# Changing a nanobody against a Pseudoalteromonas DUF4844 protein

Target, a DUF4844 domain-containing protein from Pseudoalteromonas: MYDPLEDIIDQKLDVSDETVRSLISLSKGDLFSDLPGEIPGEKEMLIEHFQTVIDAIIQGIVANPSKLWVFTIIQTALIEIDGEDTETKEHFGDHIEMIMDVLSIESSDGLLGHYL

Starting nanobody, numbered sequentially along its chain: QVQLQESGGGLVQAGGSLRLSCAASGSISSFRYLDWDRQAPGKQRELVATIYKNGIGVYADSVKGRFTISRDNAKNTVYLQMNSLKPEDTAVYYCNAWKRGRGGPNYDYWGQGTQVTVSS

This is the structural model for those sequences.
């Protein structure tokens, strides 16, 4: 049974005051604003999953400055949205990539490609 | 709809302590973030501490080990205990309460601030 976390090349992350503030700013943002809005409850569902991820990251990133740790958290949400359509998954992936950008993570080492 | 009022600021010598209070005019239990931010003259406002709805606190590196954020939901009040104060902590301190709006703008309330001055 394949677990894509096994392919993650771990990286120590440089977590500063600005890093934490940027994550909080992202969490407060206008999330999933580009969704067409035609499916009732879809945006709210994506916001809920994203909020769960980014809250866990904000709460623990200073103590766990690790790429592998971050993707362990992200994977949980990716599993939850696995049944959604392609456009929905792409929007979720775009927002996960914003977290990666704040943390200076350049690659998911195939994890996002596996689920999205 | 919610008004926030900071108090407890003042002048203190380096190494001293202050406790800031942020009194809310209504319930604070629904807000996702209750923050203390600060702004020194000529500088951008920066996060000092956040306490989440579930009670977990997160701190800026510059204040960890010296400052503690807490909340009293029964009194609708957020606190910032500031120990081992340094001149670099001199700023206006602002309380913020934030939660996501459903189908409308987010709720983002700010107090007017309280001055903290730490003399060397």
């Amino acid at each position: 049974m394949y677990d894509p976390l096994e392919d993650i090349i771990d990286q120590k992350l440089d977590v500063s005051d600005e890093t934490v503030r940027s994550l909080i700013s992202l969490s407060k943002g206008d999330l999933f604003s580009d969704l067409p809005g035609e499916i009732p409850g879809e945006k709210e569902m994506l916001i809920e999953h994203f909020q769960t991820v980014i809250d866990a990251i904000i709460q623990g990133i200073v103590a766990n400055p690790s790429k592998l740790w971050v993707f362990t958290i992200i994977q949980t949400a990716l599993i939850e949205i696995d049944g959604e359509d392609t456009e929905t998954k792409e929007h979720f992936g775009d927002h996960i990539e914003m977290i990666m950008d704040v943390l200076s993570i350049e690659s998911s080492d195939g994890l996002l490609g596996h689920y999205l | 709809q919610v008004q926030l009022q900071e108090s407890g600021g003042g002048l203190v010598q380096a190494g001293g302590s202050l406790r800031l209070s942020c009194a809310a005019s209504g319930s604070i239990s629904s807000f996702r973030y209750l923050d203390w931010d600060r702004q020194a003259p000529g500088k951008q406002r920066e996060l000092v501490a956040t306490i989440y709805k579930n009670g977990i606190g997160v701190y800026a590196d510059s204040v960890k080990g010296r400052f503690t954020i807490s909340r009293d939901n029964a009194k609708n009040t957020v606190y910032l205990q500031m120990n081992s104060l340094k001149p670099e902590d001199t700023a206006v301190y602002y309380c913020n309460a934030w939660k996501r709006g459903r189908g409308g703008p987010n709720y983002d309330y700010w107090g007017q601030g309280t001055q903290v001055t730490v003399s060397s």

All structures and binding effects here are computed, and none has been tested by experiment.

1. Y33->R, in CDR1, has a strongly negative predicted effect. In the starting parent sequence, the tyrosine hydrogen-bonds to target S27 and D55 and rests against target K28. The variant cannot be placed reliably, so its contacts are unknown, but a positive charge beside that lysine may be unfavorable. The change is dropped.

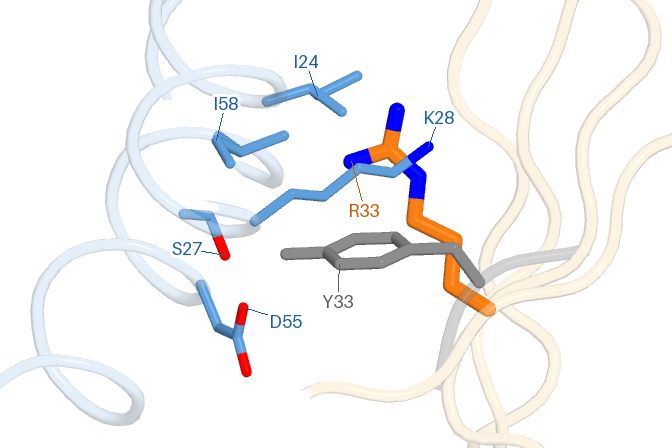
Y33->R near target S27, K28 and D55, with the old side chain gray, the new one orange and target residues blue. These views use one predicted model apiece and draw its polar contacts as dashes; the description keeps to bonds found in a majority of the models.

2. D35->W, also in CDR1, makes the nanobody far less likely to bind, by the model. The aspartate forms a salt bridge with target K28, which a bulky, neutral tryptophan cannot replace. No dependable pose emerges, and D35 stays.

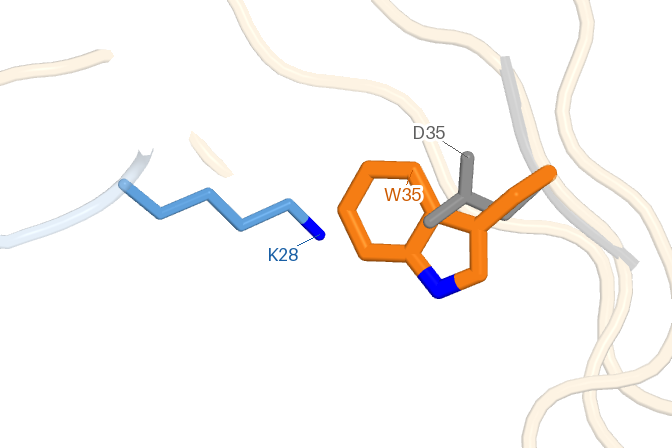
D35->W beside target K28.

3. For Y33->K/Y52->F, the predicted effect is strongly negative. Lysine removes the ring and hydroxyl that meet target S27, K28 and D55, while phenylalanine keeps the CDR2 ring that lies against target I58 and Q59. The first change is chemically harsher, but the pose is uncertain and their effects cannot be separated. Neither is kept.

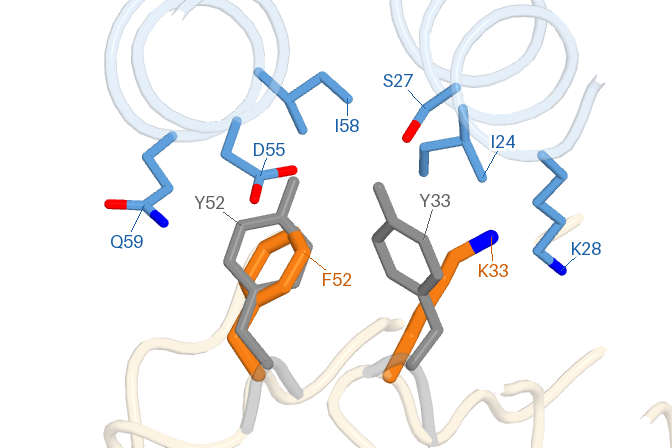
Y33->K/Y52->F with target S27, K28, D55, I58 and Q59.

4. Y33->W/Y52->D/I56->W/R100->D is less likely to bind, by the model, and is set aside. In the parent sequence, R100 of CDR3 hydrogen-bonds to the backbone of target S27 and G29 and leans on target L31 and I47, while binder I56 touches target Q59. Aspartate lacks arginine's reach and hydrogen-bond donors, though four changes and an unresolved pose leave the cause open.

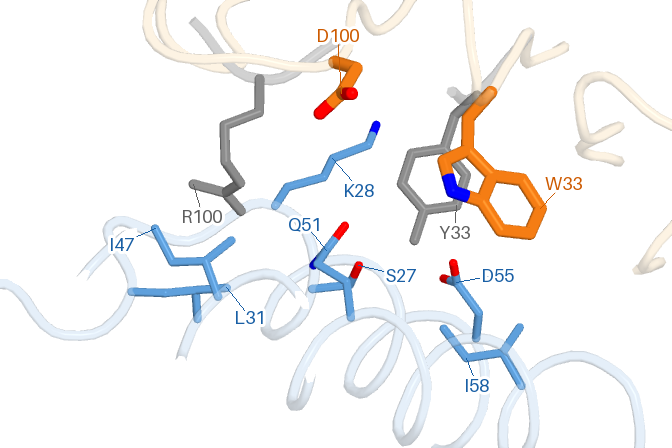
Y33->W and R100->D among target S27, K28, L31, I47 and D55.

5. R32->H/Y33->E/T50->R/Y52->L has a large negative predicted effect. Binder R32 hydrogen-bonds to target Q51 and forms a salt bridge with target D55. Weakening that positive charge while adding a glutamate next door could make the loop a poor match for the aspartate, although the new contacts are unknown. The parent sequence stands.

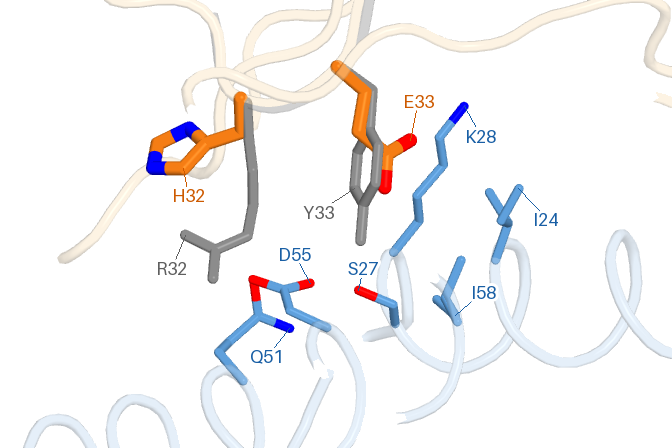
R32->H and Y33->E near target S27, K28, Q51 and D55.

6. With W98->L in CDR3, binding is much less likely, by the model. The tryptophan lies against target K28, and its broad ring plausibly covers the long lysine side chain better than leucine can. The variant has no trustworthy pose, and W98 is retained.

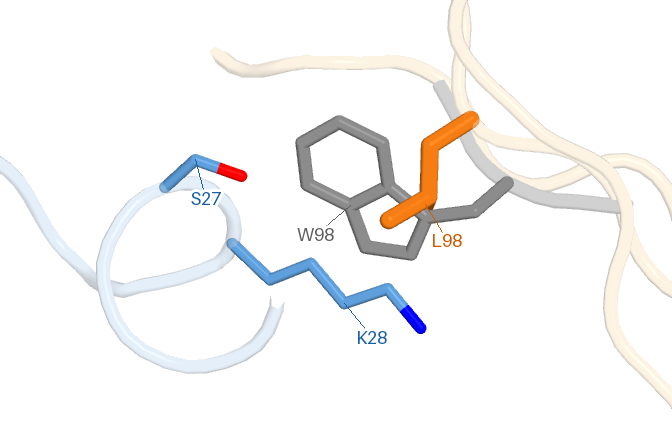
W98->L beside target S27 and K28.

7. The predicted effect of Y33->R/D35->S/Y52->V/I56->V is strongly negative. It includes Y33->R, already unfavorable alone, removes the charge that pairs with target K28, and shortens two side chains that touch target Q59. The model cannot settle on a placement, and all four changes are discarded.

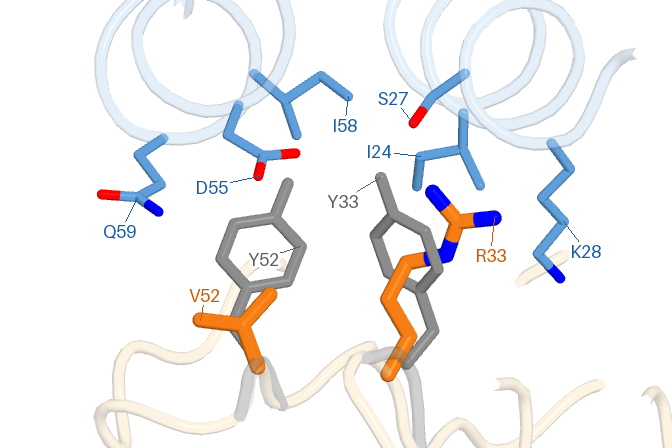
Y33->R and Y52->V with target S27, K28, D55, I58 and Q59.

8. R32->K/Y33->T/D35->I/Y52->M is far less likely to bind, by the model, and is not kept. Lysine preserves the charge facing target D55, but target K28 loses both its neighboring tyrosine and its acidic partner. That double loss is a plausible cause, though there is no reliable structure to confirm it.

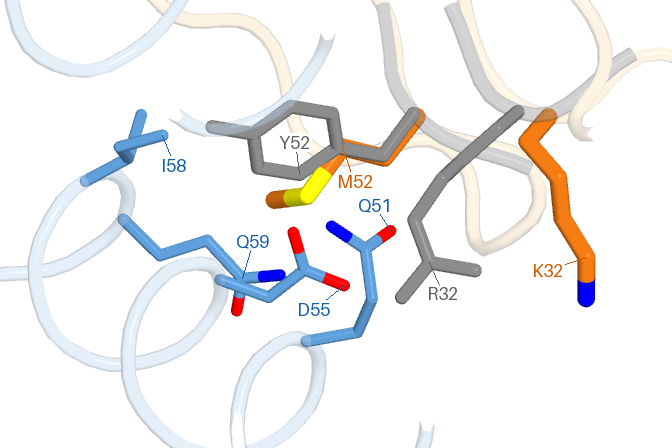
R32->K and Y52->M near target Q51, D55, I58 and Q59.

9. V58->M/R100->V gives a strongly negative predicted effect. Binder V58 only grazes target V20, I58 and Q59, whereas binder R100 makes hydrogen bonds to the target backbone that a valine side chain cannot. With the pose unresolved, either change could be responsible, and both are dropped.

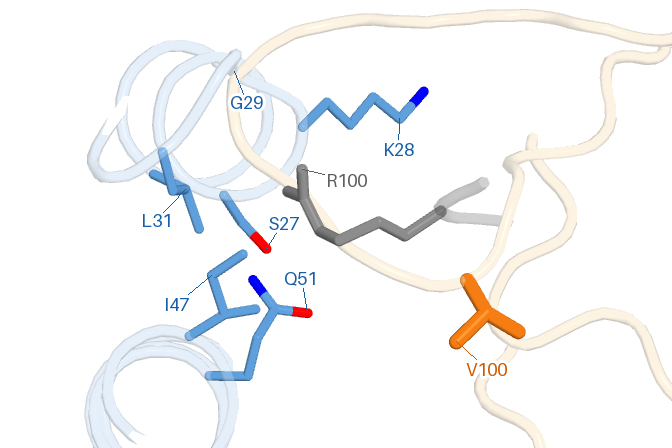
R100->V among target S27, G29, L31 and I47.

10. R32->Y/R100->Y leaves the nanobody much less likely to bind, by the model. One arginine pairs with target D55, and the other reaches the backbone of target S27 and G29. Neutral, rigid tyrosines probably suit these jobs poorly, although their contacts cannot be determined. Both arginines stay.

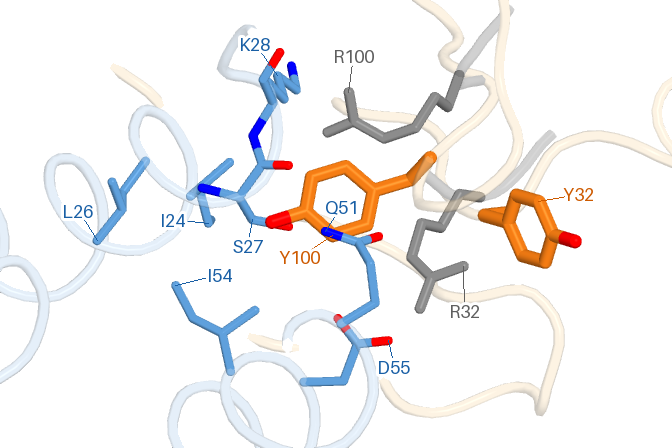
R32->Y/R100->Y with target S27, K28, Q51 and D55.

11. For R32->Y/D35->L/Y52->T/W98->D, the predicted effect is large and negative. The changes remove the existing salt-bridge partners of target D55 and K28, along with the tryptophan covering that lysine. No clear pose shows whether the new aspartate compensates at all, and the parent sequence is unchanged.

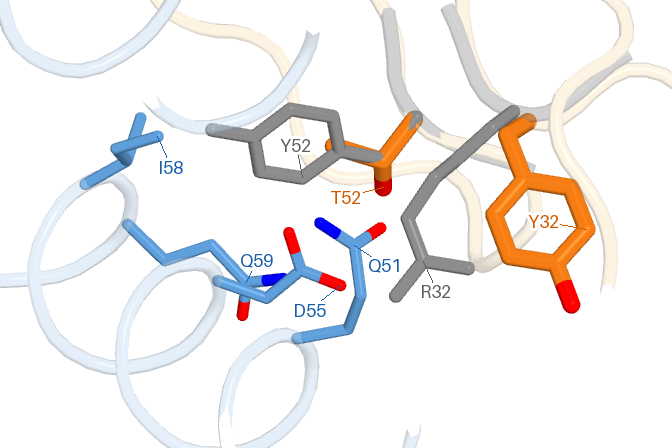
R32->Y and Y52->T near target Q51, D55, I58 and Q59.

12. N54->L, in CDR2, makes binding far less likely, by the model. The asparagine only brushes target Q59, and the variant's placement is uncertain, so the contacts do not explain the result. N54 remains.

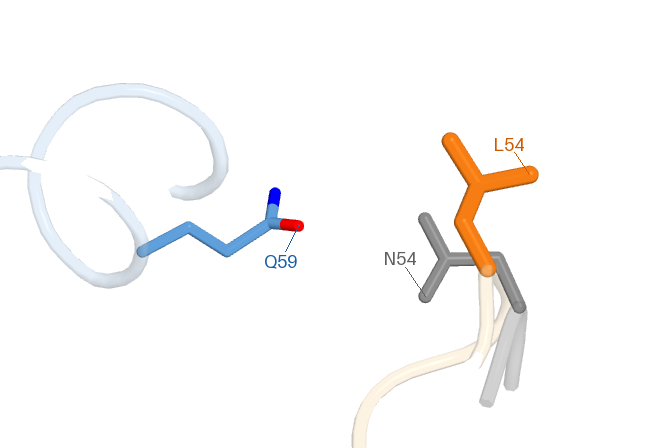
N54->L beside target Q59.

13. The CDR3 change N96->S has a strongly negative predicted effect and is dropped. The asparagine hydrogen-bonds to target K28. Serine is also polar but may be too short to reach, an inference that the poorly defined pose cannot confirm.

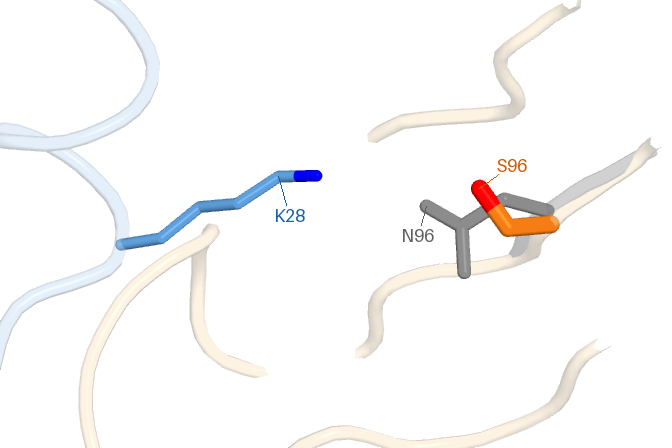
N96->S beside target K28.

14. For T50->S, in CDR2, the predicted effect is about neutral. Both side chains make only glancing contact with target I24, so threonine's extra methyl group appears to matter little. The parent sequence keeps T50.

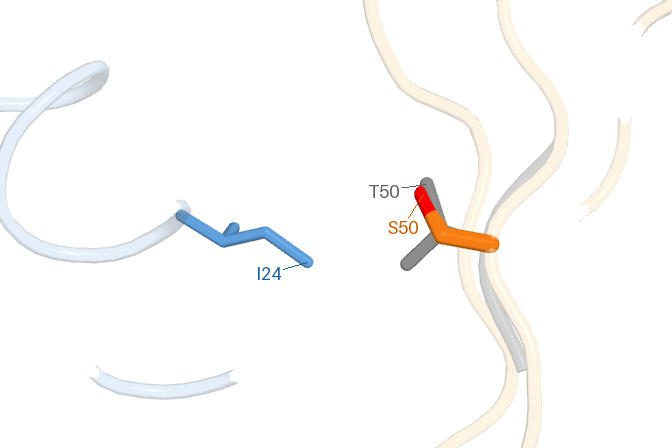
T50->S beside target I24.

15. Y52->L makes the nanobody far more likely to bind, by the model. Tyrosine lies against target I58 and Q59, while leucine keeps just the hydrophobic contact with I58. Elsewhere, binder Y33, N54 and V58 gain packing against target S27, Q59 and D17, respectively, and binder I56 loses its packing against target Q59. Binder D61 gives up a backbone hydrogen bond to target D17 but also escapes its like charge. The smaller side chain may let the whole nanobody settle differently. This variant becomes the parent sequence, and it shows that the companion changes in variant 5 mask a useful one.

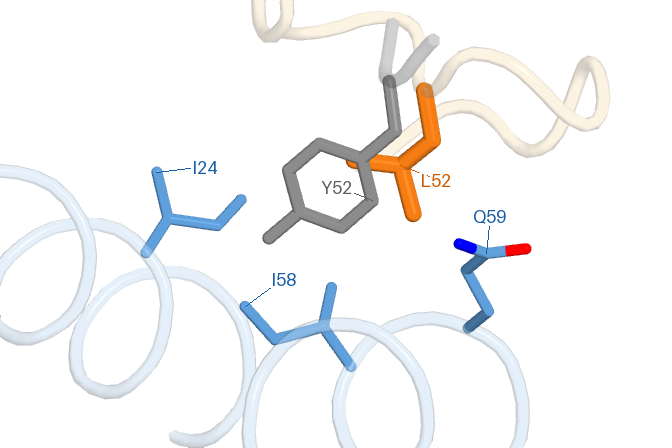
Y52->L with target I24, I58 and Q59.

16. Against the new parent sequence, L52->F/N106->L has a strongly negative predicted effect. Phenylalanine spreads across target D55, I58 and Q59, while binder position 106 hardly meets target K28 before or after. Binder R32 gains a salt bridge to target E48, and binder Y33 gains a hydrogen bond and packing with target D55. However, binder Y33, N54 and V58 lose packing against target I24, Q59 and D17. A ring at 52 may undo the favorable seating, although N106->L could also contribute. Neither change is kept.

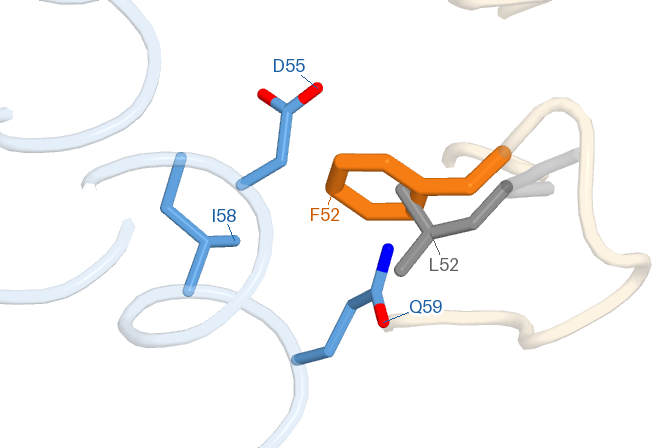
L52->F with target D55, I58 and Q59.

17. R32->K/I56->L/R102->P/Y107->L is more likely to bind, by the model, and becomes the parent sequence. Lysine keeps arginine's contact with target Q51 and its salt bridge to target D55, and now also lies against that aspartate. Binder position 56 trades a faint contact with target Q59 for one with V62, and CDR3 positions 102 and 107 have no lasting target contact either way. The lysine's fit may help, but no single change can be credited.

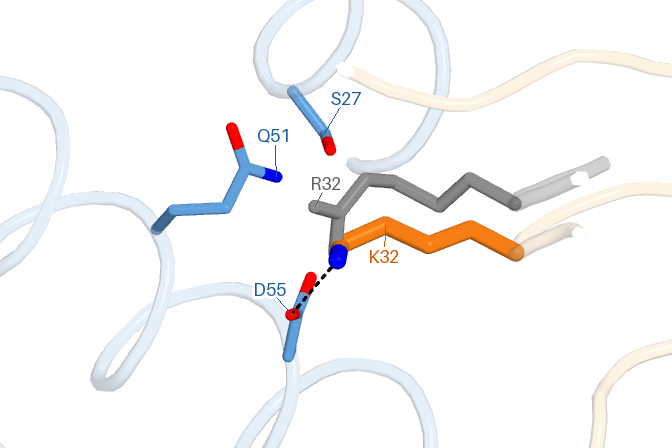
R32->K near target S27, Q51 and D55.

18. The predicted effect of L52->T/N54->E is positive. Threonine only skims target I58 and Q59, while binder L56 takes over the packing against I58. Glutamate still rests on target Q59 but loses asparagine's hydrogen bond to its backbone, and binder V58 loses its packing against target D17. CDR2 may fit better with its hydrophobic contact moved along the loop, though the contacts do not clearly explain the gain. Both changes are carried forward.

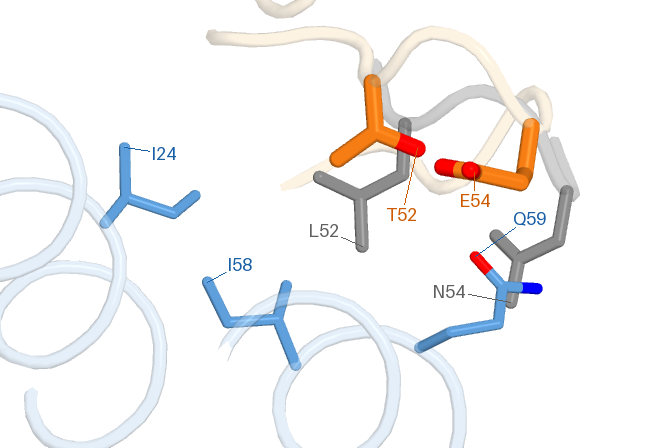
L52->T/N54->E with target I24, I58 and Q59.

The best design overall is variant 18, carrying R32->K/Y52->T/N54->E/I56->L/R102->P/Y107->L. Its interface is confidently modeled, and it is predicted to be far more likely to bind than the starting nanobody.

Final sequence: QVQLQESGGGLVQAGGSLRLSCAASGSISSFKYLDWDRQAPGKQRELVATITKEGLGVYADSVKGRFTISRDNAKNTVYLQMNSLKPEDTAVYYCNAWKRGPGGPNLDYWGQGTQVTVSS

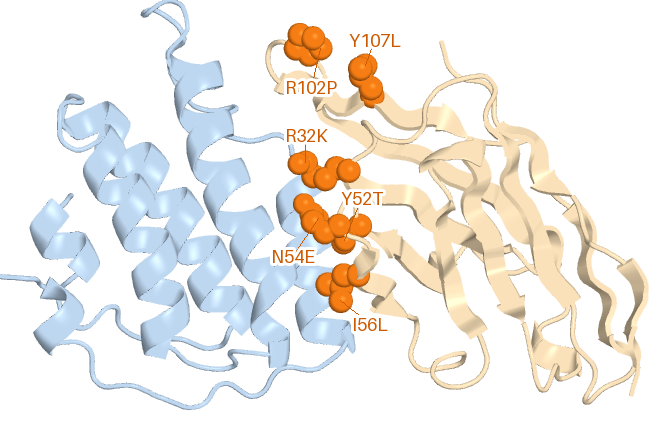
The final complex, with the target pale blue, the binder pale orange and side chains that differ from the start shown as orange spheres.

The predictions favor a binder that surrounds target K28, with an acid at binder position 35 and aromatic rings at 33 and 98. Binder Y33 also hydrogen-bonds to target S27, and asparagine is favored over serine at 96. A positive side chain at 32 pairs with target D55, while binder R100 and N106 hydrogen-bond to the target backbone from S27 to G29.

In CDR2, the predictions favor leucine or threonine at 52, with a leucine at 52 or 56 covering target I58 and a polar residue at 54 against target Q59. Binder V58 supplies hydrophobic packing against target V20, R21 and I24, and the backbone of binder Y59 hydrogen-bonds to target D17 and R21. Framework residues D61 and K64 add salt bridges to target R21 and D17, respectively.

The model disfavors a positive charge at 33, removal of the side chains that hold target K28, leucine at 54 and, probably, an aromatic ring at 52. Replacing R100 also looks risky, although it is only tested alongside other changes.